User: The target is the protein with UniProt accession O13800: MNQVTQFSGNSANLMLYWILKSYYSRFDRIMWIDTLGTFNPAALPLPCLEKTMLVRSFDAQGLKDAVDELESNLKSSEDQAYALCIDSFSNPIGLLMAQGNISFAHAFMMTLGRKCRILTRKFRLAVYLSTSLVYIKQLHLSKPALGNSWPFCLDHSYILEDQQHNKCLVHCNQSRKDLLGCSQLFLLLKGSFTHEYLTIDFYNGTPVSVSSKLHVSPSLYHSSTLNSPS

The starting binder is a nanobody: DVQLVESGGGLVQPGGSLRLSCAASGRTFSSYAVGWFRQAPGKEREFIGAISGSGGSTYYAVSEKGRFTISRDNSKNTLYLQMNSLRPEDTAVYYCAAKEYFTAVWYSDYDYWGQGTLVTVSS

Computed backbone of the complex, before any changes:
Amino acid sequence: MNQVTQFSGNSANLMLYWILKSYYSRFDRIMWIDTLGTFNPAALPLPCLEKTMLVRSFDAQGLKDAVDELESNLKSSEDQAYALCIDSFSNPIGLLMAQGNISFAHAFMMTLGRKCRILTRKFRLAVYLSTSLVYIKQLHLSKPALGNSWPFCLDHSYILEDQQHNKCLVHCNQSRKDLLGCSQLFLLLKGSFTHEYLTIDFYNGTPVSVSSKLHVSPSLYHSSTLNSPS
Amino acid sequence: DVQLVESGGGLVQPGGSLRLSCAASGRTFSSYAVGWFRQAPGKEREFIGAISGSGGSTYYAVSEKGRFTISRDNSKNTLYLQMNSLRPEDTAVYYCAAKEYFTAVWYSDYDYWGQGTLVTVSS
Repeated sequence: MNQVTQFSGNSANLMLYWILKSYYSRFDRIMWIDTLGTFNPAALPLPCLEKTMLVRSFDAQGLKDAVDELESNLKSSEDQAYALCIDSFSNPIGLLMAQGNISFAHAFMMTLGRKCRILTRKFRLAVYLSTSLVYIKQLHLSKPALGNSWPFCLDHSYILEDQQHNKCLVHCNQSRKDLLGCSQLFLLLKGSFTHEYLTIDFYNGTPVSVSSKLHVSPSLYHSSTLNSPS
Repeated sequence: DVQLVESGGGLVQPGGSLRLSCAASGRTFSSYAVGWFRQAPGKEREFIGAISGSGGSTYYAVSEKGRFTISRDNSKNTLYLQMNSLRPEDTAVYYCAAKEYFTAVWYSDYDYWGQGTLVTVSS
């Protein structure tokens, strides 16, 4: 709650569904901004859908308009808890950058990201974003898209690395809490995460007790710096 | 002020598709957020979805599970509702509505309303 959390990777949108399935009872309203046209209502329980407003925004201006509408709703409903999910934040920004004015696109992105963070401080709002990874062959690593300034808009950033046998490693890339470098293994079954142990409270962004039953090799803790092509 | 007139309602079989239109006259259509509502017999009016004045964002109540699509054509001052995979539960009077300022309330205080068009889904 009161934080901006990013998930990056091919399974990032599935993490957004998992978060809503896990926490929807703690929110009064949910806004889902779908920038890819891929929202799957079958991934969520009906009680979650009944409090969800789906927003389809296929460009950067549409994304801004949706955030402005959320702000208006927050002002008129001050005691309500809100979740904002954006799947994907990187796509409409990438399209804006491709139009050739990189400086304008960067300023637009940073203004919007700062607004999201300000709203999480001013209101009872949790923001969850999905972004793509960019593979850097020369460095043999993948990192979140949107460049070096974007992380200043985030409280938490997690990298999702798909594993063999329906597993997904969730690696903490950035946290304002003492979570940096923590990793959690998830089972990815039929397009949904299933997890026996939760080491991170994604609702509050706080550390939780790590179960001794979860085995993670030391190489998995540093996968974002040594990861091969995904 | 803006005046709204719905059209395209009628009888359709379950599983069928229907496209509703809402023609706007009066002030510049692009300055309004516009939306679709429905009211089944004996039930309260239900929000379906809306689209911003710019058309950059469309908003949906998700209970219909993605079967409906809202669009606008500002050159024709027209709002559309495409309905697919229709069910008997979709039988209702469908209304379009306009709001000069897209603010505040998801379930809407819209300022201007059409008279409605009846959609009946029955075999």

Where does it sit?

Reply: The modelled site includes a target strand around Met53 to Arg56, the following loop, and a helix bearing acidic Asp65, Asp68 and Glu69. Every structure and binding outcome here comes from computation, not experiment. Numbering is sequential along each chain.

User: Is the T103R+W106S mutant predicted to be the better binder?

Reply: No, predicted worse. In CDR3, Trp106 lies against target residues including Met53 and Tyr82, whereas Ser106 and Arg103 only graze target Glu69. Losing the large ring may contribute.

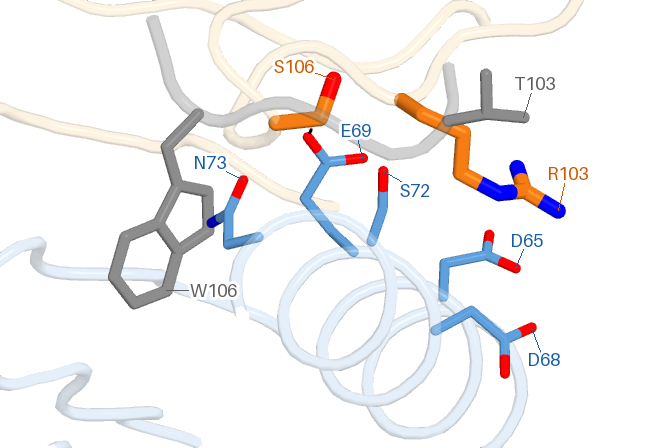
T103R+W106S near target Glu69, Ser72 and Asn73, with old side chains gray, new ones orange and target residues blue. These views use one predicted model apiece and draw its polar contacts as dashes; the description keeps to bonds found in a majority of the models.

User: Does A61T+W106S make it bind better?

Reply: No, predicted binding drops. Framework residue 61 only brushes target Thr52 and Met53 either way. The tryptophan's contacts vanish, and a new salt bridge from binder Lys99 to target Glu69 apparently cannot compensate.

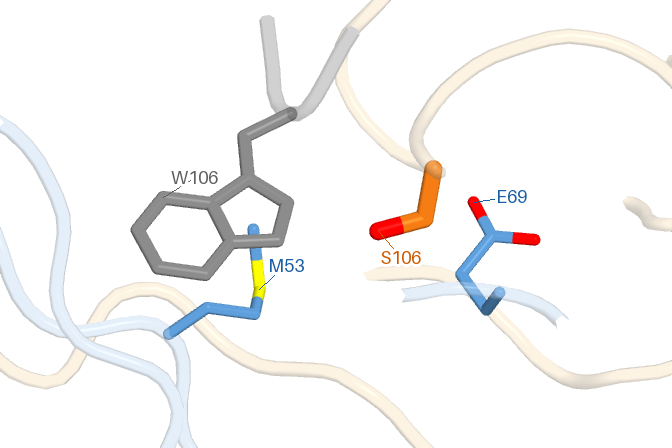
W106S with target Met53 and Glu69.

User: Is binding better after S54R+T58D+W106S, or not?

Reply: Not better; predicted about the same. In CDR2, Arg54 replaces a hydrogen bond to target Asp65 with a salt bridge, and Asp58 adds one to target Arg56. These charge pairs may offset the missing tryptophan.

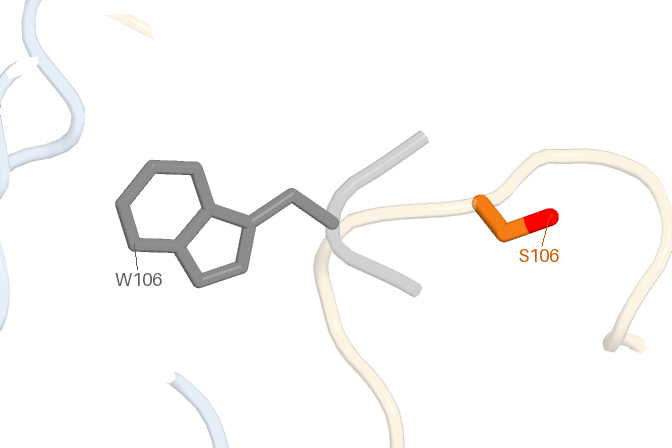
W106S, with no target residue near enough to draw.

User: Will A104R+W106S let it engage the target more strongly?

Reply: No, about as strongly in the prediction. Where CDR3's Ala104 skims the helix, Arg104 hydrogen-bonds to target Glu69 and Asn73, perhaps balancing lost tryptophan and framework packing. The start remains the working design.

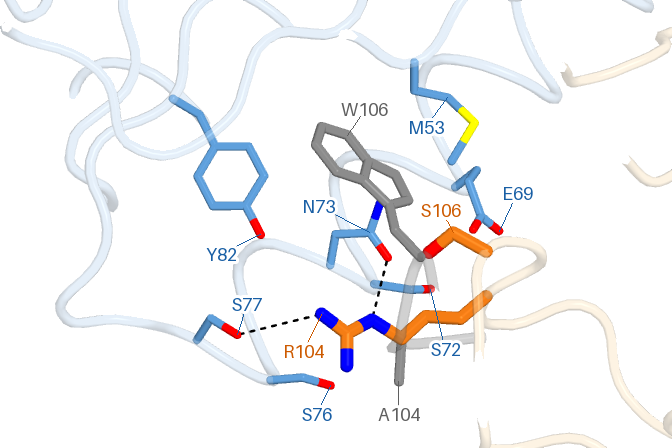
A104R+W106S with target Met53, Glu69 and Asn73.

User: Does S52R+T58E+W106S hurt binding?

Reply: No, it is predicted to help greatly, and becomes the working design. In CDR2, Arg52 reaches target Asp65 where serine has no lasting contact. Glu58 keeps the backbone pairing with target Arg56 and adds a salt bridge. Ser106 trades ring packing for a backbone hydrogen bond to target Glu69. Complementary charges plausibly help, but no change is isolated.

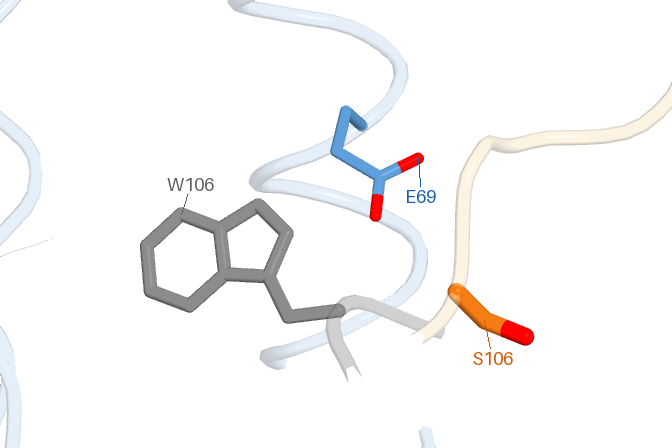
W106S with target Glu69.

User: Is R52T+G53S predicted to be the better binder?

Reply: No, predicted worse than the working design. Neither new CDR2 residue holds onto the target, and Arg52's contact with target Asp65 disappears, along with backbone bonds elsewhere. Arginine probably suits this acidic patch, though Ser53 could share the blame.

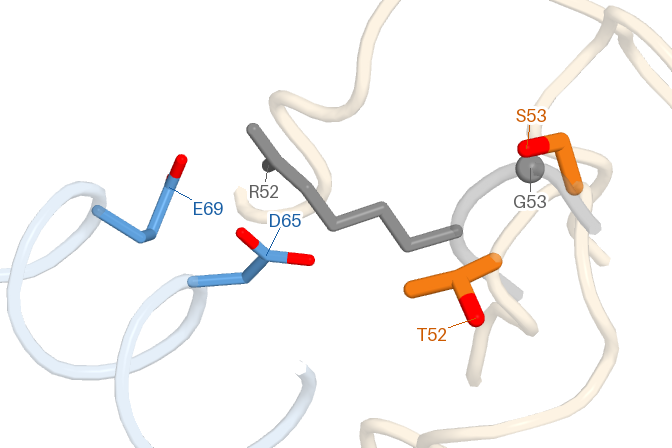
R52T+G53S with target Asp65 and Glu69.

User: Does K65Y+T103R+A104L+V105M make it bind better?

Reply: Yes, predicted binding rises slightly, and all four changes carry forward. Framework Lys65 touches target Leu49, while Tyr65 rests against target Phe39, Leu54 and Arg56, a largely hydrophobic patch suited to a ring. In CDR3, Arg103 and Leu104 take over backbone bonding to target Glu69 from residues 105 and 106, and Met105 reaches target Met53. The credit cannot be divided.

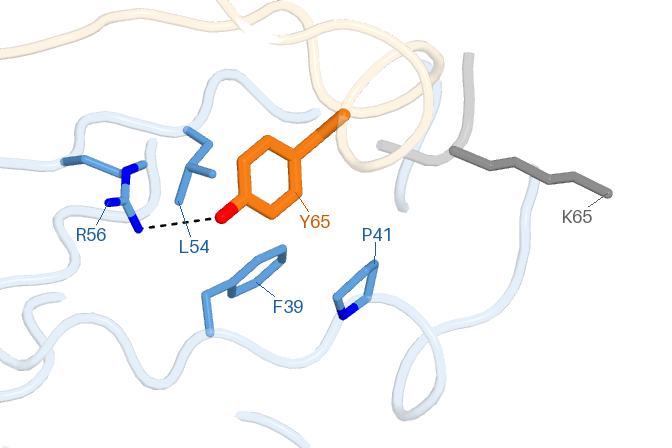
K65Y with target Phe39, Pro41, Leu54 and Arg56.

User: Is binding better after S57T+F102T+S106F, or not?

Reply: It is predicted worse. In CDR2, Thr57 loses serine's hydrogen bond to target Ser57. In CDR3, Thr102 swaps packing against target Asp68 for a hydrogen bond to target Ser72, while Phe106 adds only glancing contact. Either loss could matter.

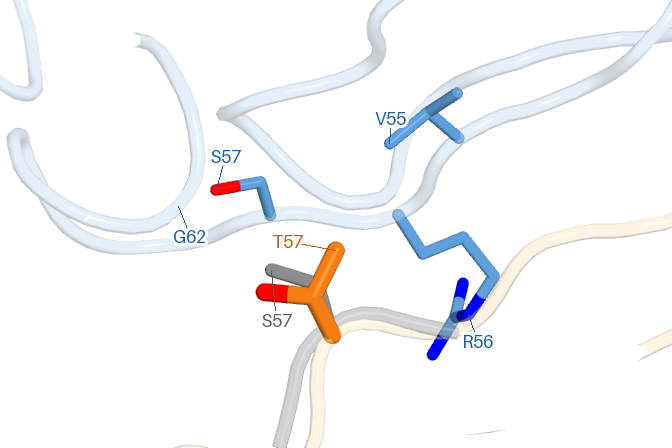
S57T with target Val55, Arg56, Ser57 and Gly62.

User: Will L104K let it engage more strongly?

Reply: No, it is expected to engage less strongly. Leucine's packing and backbone bond with target Glu69 disappear, and the lysine sits near target Lys115. Like charges may repel here, despite the acidic helix nearby.

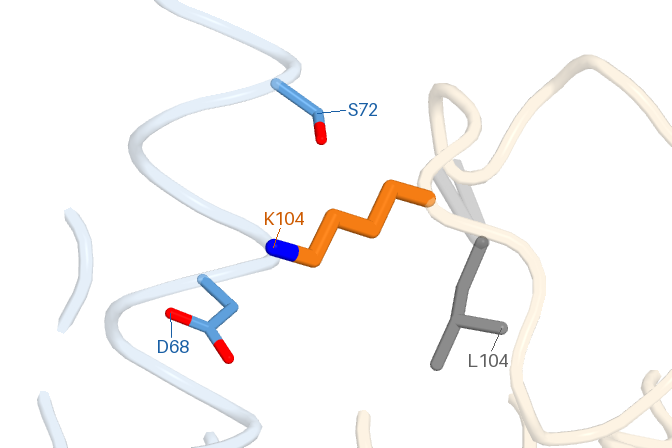
L104K with target Asp68 and Ser72.

User: Does G56N hurt binding?

Reply: No, it is predicted to help slightly, and joins the working design. CDR2's Gly56 has no stable contact, whereas Asn56 pairs backbones with target Phe58 and hydrogen-bonds to target Asp59. Other hydrogen bonds come and go, so the source of the gain is uncertain.

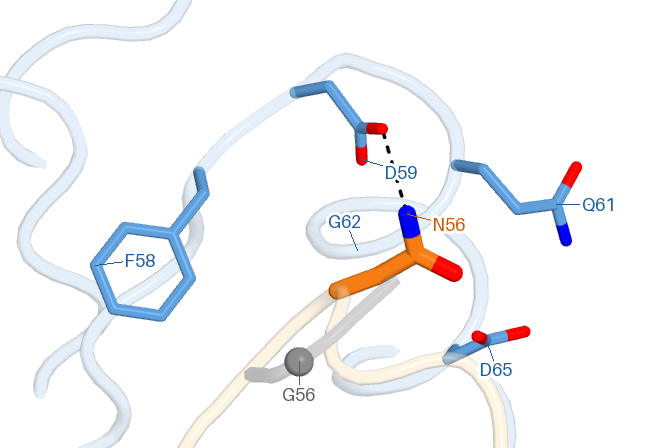
G56N with target Phe58, Asp59 and Gln61.

User: Is F102H predicted to be the better binder?

Reply: No, predicted worse. Phe102 lies along target Asp68, Glu69 and Ser72, while histidine offers just a hydrogen bond to that serine. Binder Val62 also loses packing. As with threonine earlier, a polar contact seems a poor substitute for the phenyl ring.

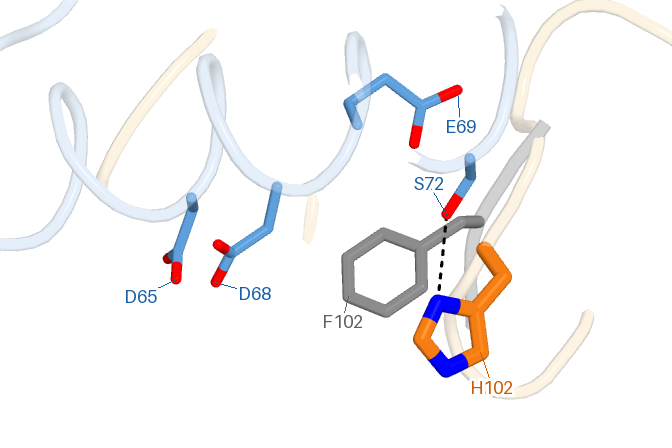
F102H with target Asp68, Glu69 and Ser72.

User: Does S54R+S106Y make it bind better?

Reply: Yes, predicted binding goes up, and both changes stay. Ser54 by now only grazes target Asp65, whereas Arg54 forms a salt bridge with it. Tyr106 brushes target Asn73 and Ser77, where serine makes no lasting contact. The charge pair is the likelier contributor, but neither change is tested alone.

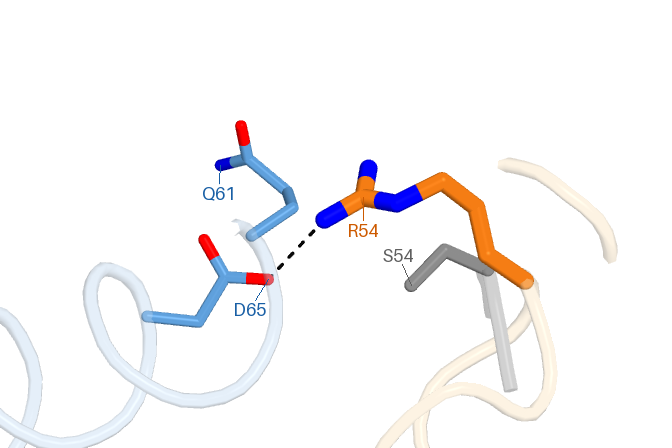
S54R with target Gln61 and Asp65.

User: Is binding better after N56L, or not?

Reply: Not better; predicted essentially unchanged, so Asn56 stays. Leucine gives up the bonds to target Phe58 and Asp59, while binder Ser57 regains its hydrogen bond to target Ser57. Asparagine's bonds therefore look dispensable.

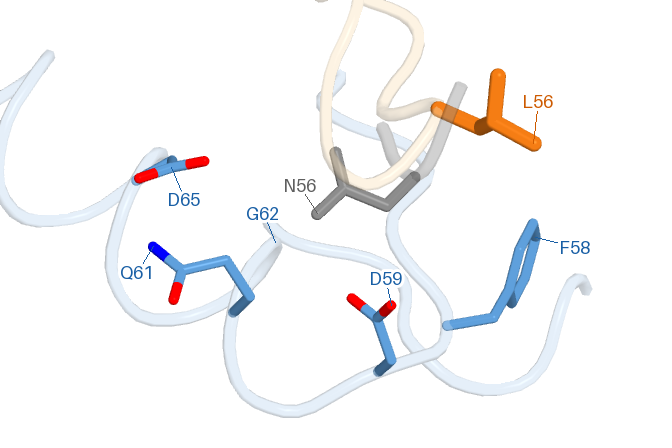
N56L with target Phe58, Asp59 and Gln61.

User: Will S57H let it engage more strongly?

Reply: No, about as strongly by prediction, so serine stays. Histidine turns light contact into packing against target Ser57 and Gly62, plus a hydrogen bond. However, binder Arg52 loses its hold on target Asp65 and Glu69, and binder Asn56 its backbone pairing, possibly cancelling the gain.

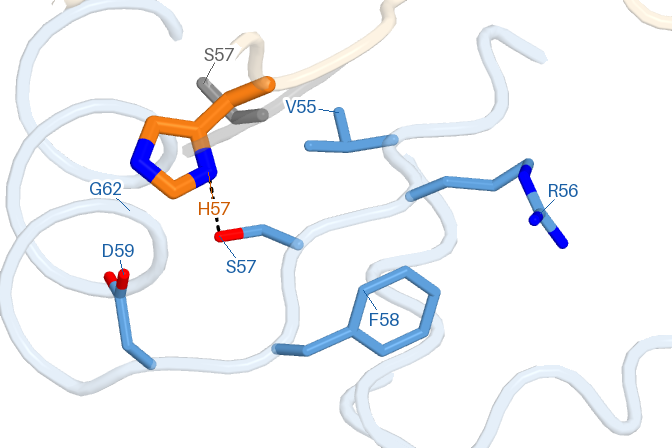
S57H with target Ser57, Phe58 and Gly62.

User: Which design comes out best?

Reply: The one carrying S52R+S54R+G56N+T58E+K65Y+T103R+A104L+V105M+W106Y. It is predicted to bind far better than the start, with a confidently modelled interface.

Its sequence is: DVQLVESGGGLVQPGGSLRLSCAASGRTFSSYAVGWFRQAPGKEREFIGAIRGRGNSEYYAVSEYGRFTISRDNSKNTLYLQMNSLRPEDTAVYYCAAKEYFRLMYYSDYDYWGQGTLVTVSS

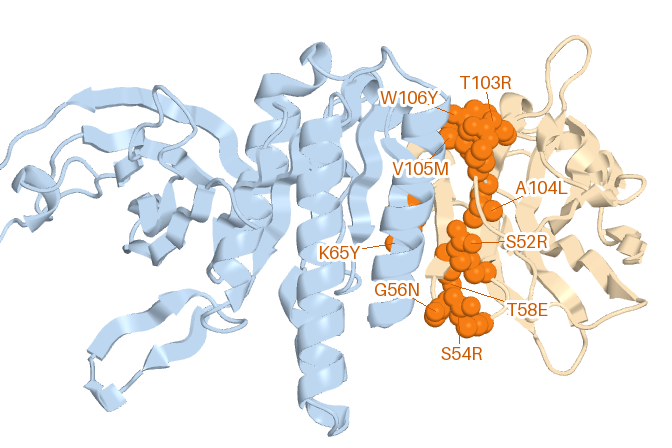
The whole final complex, target pale blue and binder pale orange, with side chains that differ from the start as orange spheres.

User: What does this target want from a binder?

Reply: The predictions favor complementary charges in CDR2: Arg52 and Arg54 facing target Glu69 and Asp65, and Glu58 facing target Arg56. Binder residues 58, 60 and 62 pair backbones with the target strand, while binder Tyr59, Tyr60, Val62, Tyr65 and Met105 cover nearby hydrophobic surface. Against the helix, they favor binder Phe102's ring and backbone bonds from Arg103 and Leu104. Most favored changes arrive in groups, so their individual value is inferred.

Binder position 56 accepts asparagine or leucine, position 57 accepts serine or histidine, and Trp106 appears replaceable when other contacts compensate. The predictions argue against polar replacements for Phe102, lysine at 104 and, less certainly, giving up Arg52.